The target is a galectin-related protein-like sequence from Dipnotetrapodomorpha, possibly one domain of a larger protein. Its binding site consists mostly of β-strands and the loops beside them, offering backbone groups for hydrogen bonding alongside hydrophobic and charged side chains.

Target sequence: MAENGICENADVYKGAIPGGMKPAMKIVIIGLVQSNPKRFTVTLGNSTEQEVDIGFQLEVNFQEKVAIRNAKISGKWGLQEKNIPYFPFSPGDTFKMEIICEHQCLRVLVDRQKLCDFAHRVDMQTLTVLKINGDVQLTKVA

The starting design is a 63-residue minibinder: MKINVTIEKNKKGEYEVFGMVFDEEEEEYIVLPEIGPAKYAKTLKEAEKLAKELREKYEKVLQ

Predicted structure:
């Protein structure tokens, strides 16, 4: 943690998905973007005592207005995917994110519009932990 | 609604306690504000106490 006012990626949420993701399964996240946001991340991974693999990370950067998707396997980040049709996040606004597991990919919707498809780079059943970090707050209803 | 609470030991030897809610009718995991970030304990016994408290909290919210 930084002591001199430099923000780190704050822990917002951690939850388990027993048995991992399966086709047709969906994760629903209703978030409120902070008023002066820098970034937030949503990750699906598999936690072990030796190494944490990240099978899917979506990193939202508000300054650059990008949503970068990647995976970290055996300690190494793979190829970044950046292409999105629109940037759906606004400071101070709520959003509804749905991460839908399909046979070939994770499909991400924001406010019921597709943001991206991310082809599986790991066995979907290893996606057993969801984490949310950064400049969002959670809410029950969008 | 099905409540899942997990205890995992991390690299520092601490026990992480965290949970998730699954809506069986909609077949979806729902991220609830009340769950929040993981809680930590130094012993398994403390972690089991935290897990019980977390489950009780979710049960109250979902009633």

Nothing here is measured in a laboratory: every structure and outcome comes from computational prediction.

The binder's second strand lies against target residues Y13 to A16, while its third strand pairs with the backbone of target K26 and V28. The following binder loop reaches target L138 to K140 and D11 to K14. Each trial mutates the running best, initially the starting design, and only a variant that comes out ahead is carried forward.

Trial 1 makes E27M in the binder's third strand, where the glutamate only grazes target A24, M25 and K26. The variant comes out far ahead in the prediction and becomes the running best. M27 packs against target M25 and forms a backbone hydrogen bond with target K26, suggesting that a flexible nonpolar side chain helps this end of the strand settle into its pairing.

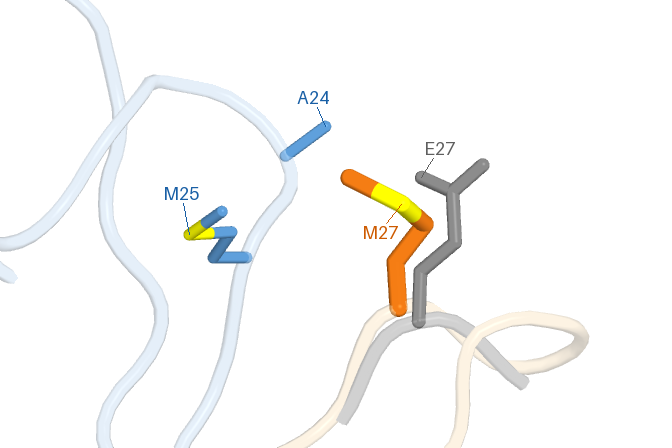
E27M beside target A24 and M25, with the old side chain gray, the new one orange and target residues blue. Only one of the repeated predictions is pictured each time, with dashes for its possible hydrogen bonds; the discussion ignores those that don't recur across predictions.

Trial 2 makes I35S, replacing a loop isoleucine that rests on target Y13. The prediction puts it ahead, and the mutation is kept. Serine hardly reaches Y13, so the contacts do not explain the gain, although a small polar residue may suit the loop better.

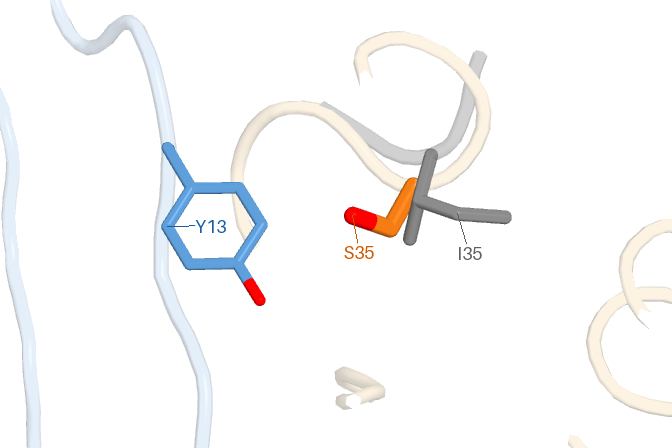
I35S beside target Y13.

In trial 3, V5I enlarges a first-strand valine that has no stable contact with the target. The designs come out about level, and V5 stays. Isoleucine makes no lasting contact either.

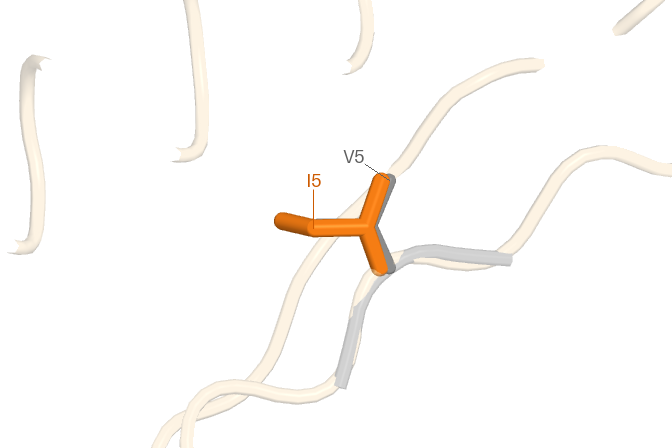
V5I, with no target residue close enough to show.

Trial 4 tests M27I at the methionine that lies against target M25 and bonds to the backbone of target K26. It falls behind in the prediction. Isoleucine retains the hydrogen bond but loses the M25 packing, perhaps because its branched side chain has less reach. Binder F22 also leaves M25 as binder Y29 gains it, and binder E28 stops packing against K26.

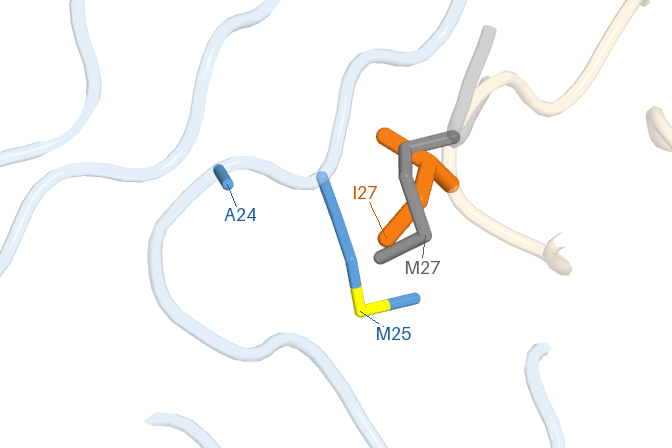
M27I near target A24 and M25.

Trial 5, K45E, reverses the charge of a helix residue that does not steadily touch the target. The prediction is essentially unchanged, so K45 remains. The glutamate also stays off the interface, and a new hydrogen bond from binder E8 to target S47 brings no evident benefit.

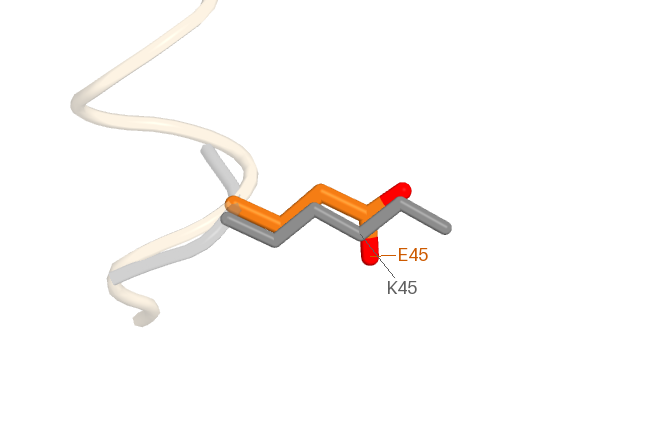
K45E, with no target residue near enough to draw.

Trial 6 combines F18V+P37M. Binder F18 covers target K14, G15 and A16, while binder P37 sits against target D11 and V12. The pair comes out far behind, and the binder can no longer be placed with confidence. Losing either the aromatic surface or the proline's rigidity could be responsible; this trial cannot separate them.

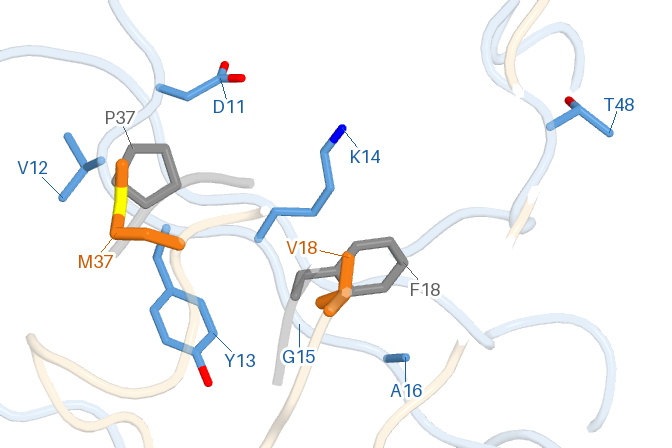
F18V+P37M with target D11 to A16 and T48.

Trial 7 makes E34R+S35R in the loop, where binder E34 forms a salt bridge with target K140 and binder S35 skims target Y13. The prediction leaves this variant far behind, with no reliable binding arrangement. Added positive charge near K140 is a plausible cause, but neither mutation is tested alone.

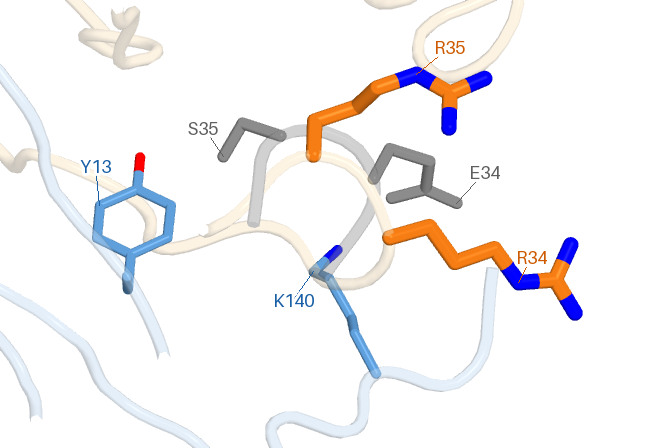
E34R+S35R with target Y13 and K140.

In trial 8, E16L replaces the second-strand glutamate that forms a salt bridge with target K14. It comes out behind. Leucine merely brushes target T48, and binder G36 loses its backbone hydrogen bond to K14. Binder E8 and F18 gain contact with T48, and binder Y40 bonds to K14, but these apparently cannot make up for the lost interactions.

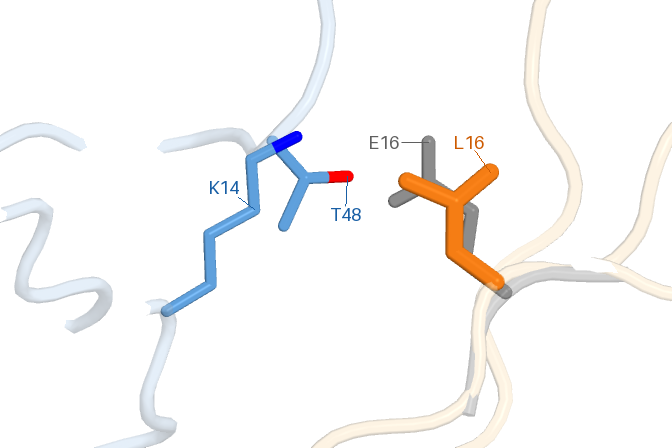
E16L beside target K14 and T48.

Trial 9, I30V, shortens a third-strand residue in marginal contact with target V28. Neither design pulls ahead, and I30 is retained. Valine touches V28 just as lightly, suggesting that the extra carbon matters little at this stage.

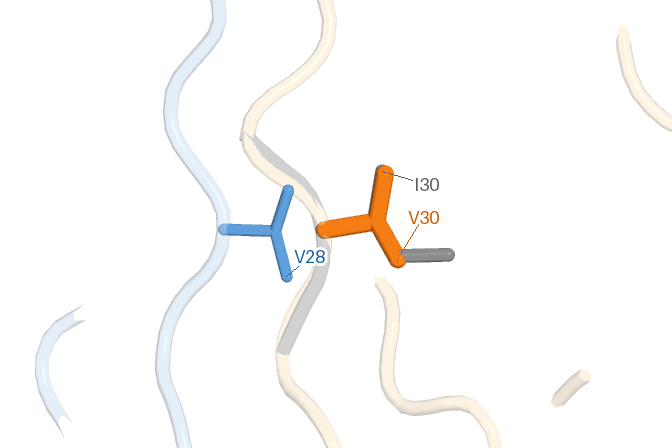
I30V beside target V28.

Trial 10 tests F18W at the phenylalanine spanning target K14 to A16. The variant lands far behind in the prediction. Tryptophan keeps those contacts and adds target V129, but binder E16 now lies close to the similarly charged target E49. The larger ring may shift the fit unfavorably even while touching more of the target.

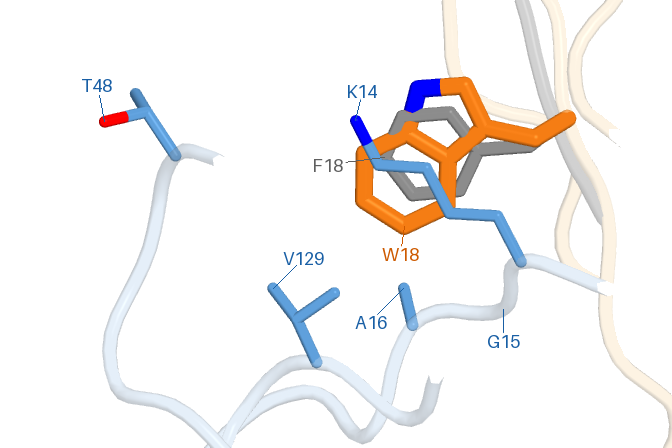
F18W with target K14, G15, A16, T48 and V129.

Trial 11 makes I30T, again at the isoleucine that lightly touches target V28. It comes out behind. Threonine's contact is similarly faint, and binder E8 gains packing against target S47, so the contacts offer no clear explanation. Since the similarly shaped valine is tolerated, threonine's polarity is the likely difficulty.

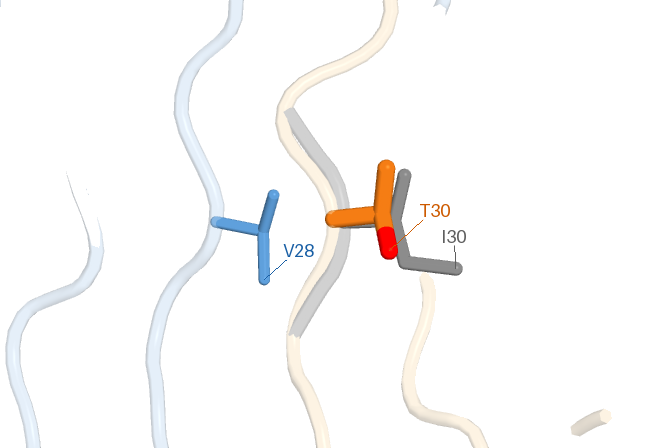
I30T beside target V28.

In trial 12, T6W replaces a first-strand threonine that just reaches target A16. The prediction places it behind the running best. Tryptophan packs against target A16 and P18, so the loss is not evident from the contacts; its bulk may be awkward to accommodate.

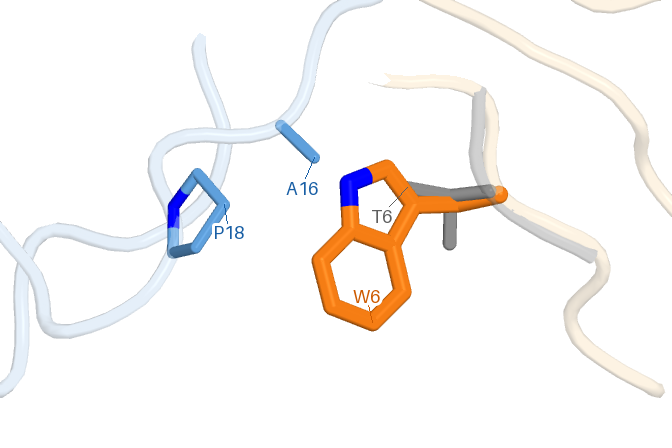
T6W near target A16 and P18.

Trial 13, E28D, shortens a third-strand glutamate that packs against target K26 and V28 and forms a salt bridge with K26. It comes out ahead and becomes the running best. Aspartate keeps the packing without the salt bridge, and binder I30 now rests against V28. The shorter side chain may let the strands fit together more snugly.

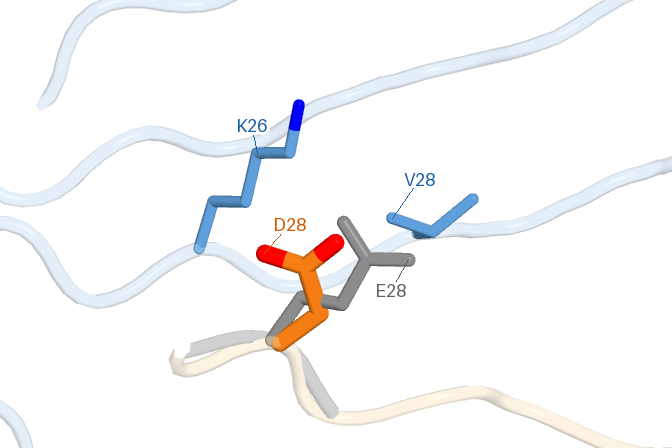
E28D beside target K26 and V28.

Trial 14 makes M27E, restoring the starting residue where methionine now packs against target A24 and M25 and bonds to the backbone of target K26. The reversion falls behind in the prediction. Glutamate makes only glancing contact with these residues, supporting the idea that methionine helps hold the strand in place.

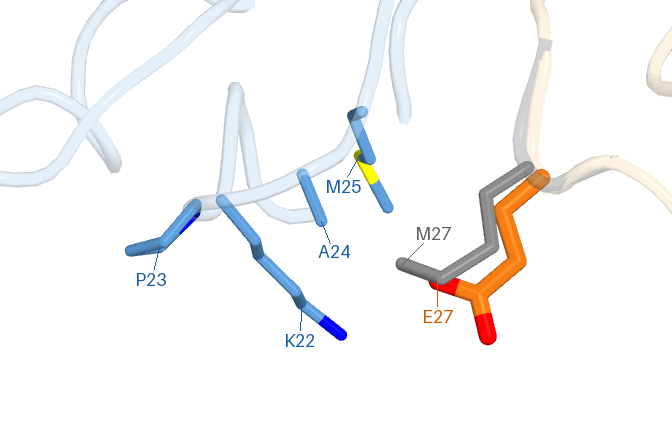
M27E with target K22, P23, A24 and M25.

Trial 15 introduces N4P in the first strand, where asparagine lies against target P18. It comes out far behind. Proline still touches P18, but binder I30 loses its packing with target V28. Proline lacks an amide hydrogen and restricts backbone angles, so it probably distorts the binder's own sheet.

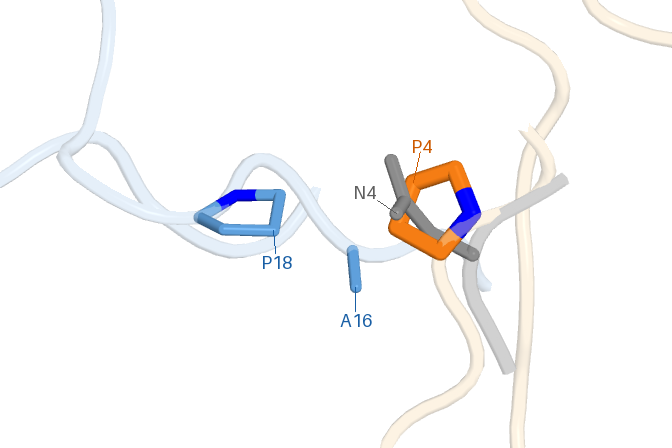
N4P near target A16 and P18.

In trial 16, D28Y replaces the aspartate nestled against target K26 and V28. The prediction puts the variant far behind. Tyrosine contacts the same residues, but packing is lost between binder M20 and target L130, and between binder I30 and V28. With aspartate ahead of both glutamate and tyrosine, this position seems to favor a short side chain, and negative charge may also help.

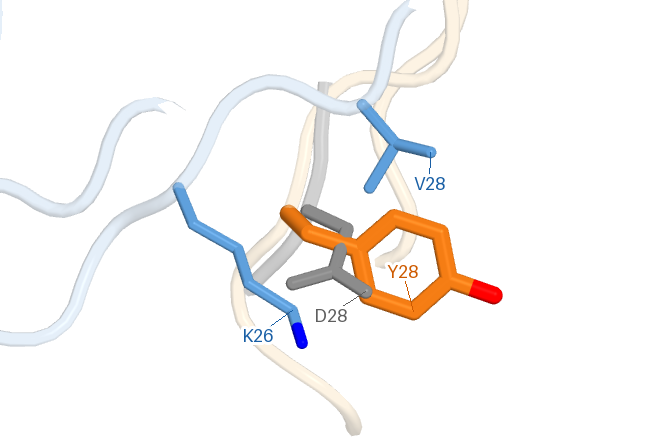
D28Y beside target K26 and V28.

Trial 17 combines E8Y+Y58V. Binder E8, in the first strand, hydrogen-bonds to target S47, while binder Y58, in the helix, has no stable target contact. The pair comes out ahead, and both mutations are carried forward. Y8 packs against target T48 and E49 and hydrogen-bonds to E49, whereas V58 stays off the interface. Binder E16 gains a hydrogen bond to T48 and binder M20 reaches target I17, although binder N4 leaves target P18. A neutral aromatic residue plausibly suits this acidic target loop better than glutamate, but the gain cannot be assigned to either mutation alone.

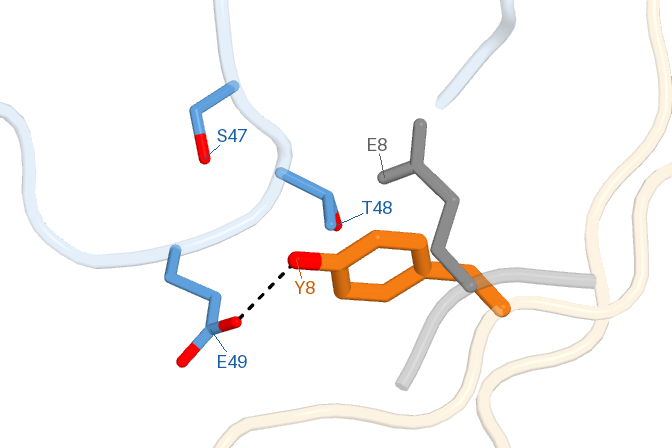
E8Y with target S47, T48 and E49.

Trial 18 tests F18Q at the ring lying across target K14, G15 and A16. It finishes far behind, and the prediction finds no dependable placement for the binder. A flexible polar side chain probably cannot replace a flat ring over the backbone exposed at this glycine. Together with F18W, this suggests that both size and chemistry matter here.

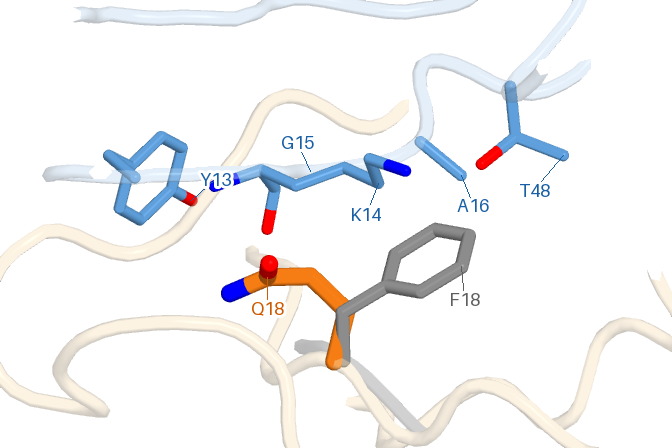
F18Q laid onto the earlier design's pose, with target Y13 to A16 and T48.

Trial 19 makes N10D+G36S. Binder N10 grazes target E49, and binder G36 forms a backbone hydrogen bond with target K14. The variant comes out far behind, with its position on the target uncertain. Aspartate may repel E49, or serine may disturb a loop conformation that depends on glycine; the effects are not separated.

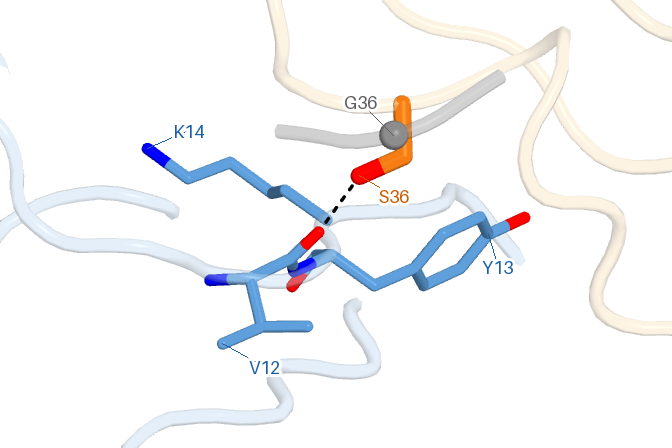
G36S near target V12, Y13 and K14.

The overall best is the design from trial 17, which carries E8Y+E27M+E28D+I35S+Y58V. It comes out far ahead of the starting design, and its interface is predicted with confidence.

Final sequence: MKINVTIYKNKKGEYEVFGMVFDEEEMDYIVLPESGPAKYAKTLKEAEKLAKELREKVEKVLQ

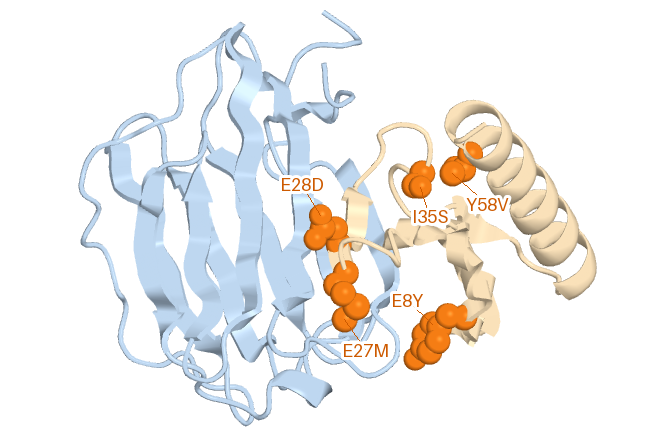
The final complex, with the target pale blue, the binder pale orange and side chains that differ from the start shown as orange spheres.

Against this target, the predictions favor backbone pairing supported by closely fitting side chains. Binder M27, Y29 and V31 hydrogen-bond to the backbone at target K26 and V28. Along this binder strand, the preferred residues are a flexible nonpolar methionine at 27, a short aspartate at 28, and hydrophobic isoleucine or valine at 30. Against target K14 to A16, the predictions favor phenylalanine at binder position 18 and a salt-bridging glutamate at 16. Serine is preferred to isoleucine at binder position 35, and tyrosine at 8 looks useful, though it is tested only with Y58V.

Binder M20, Y29, V31 and P33 supply much of the remaining modelled packing but are never varied. Binder E34, G36 and P37 seem worth preserving, with the caution that each is changed only alongside another mutation. The predictions argue against large rings at binder positions 6 and 28, tryptophan or glutamine at 18, a polar threonine at 30, and proline within the first strand. Extra contact alone is a poor guide: the favored side chains appear to be those that fit without disturbing the paired strands.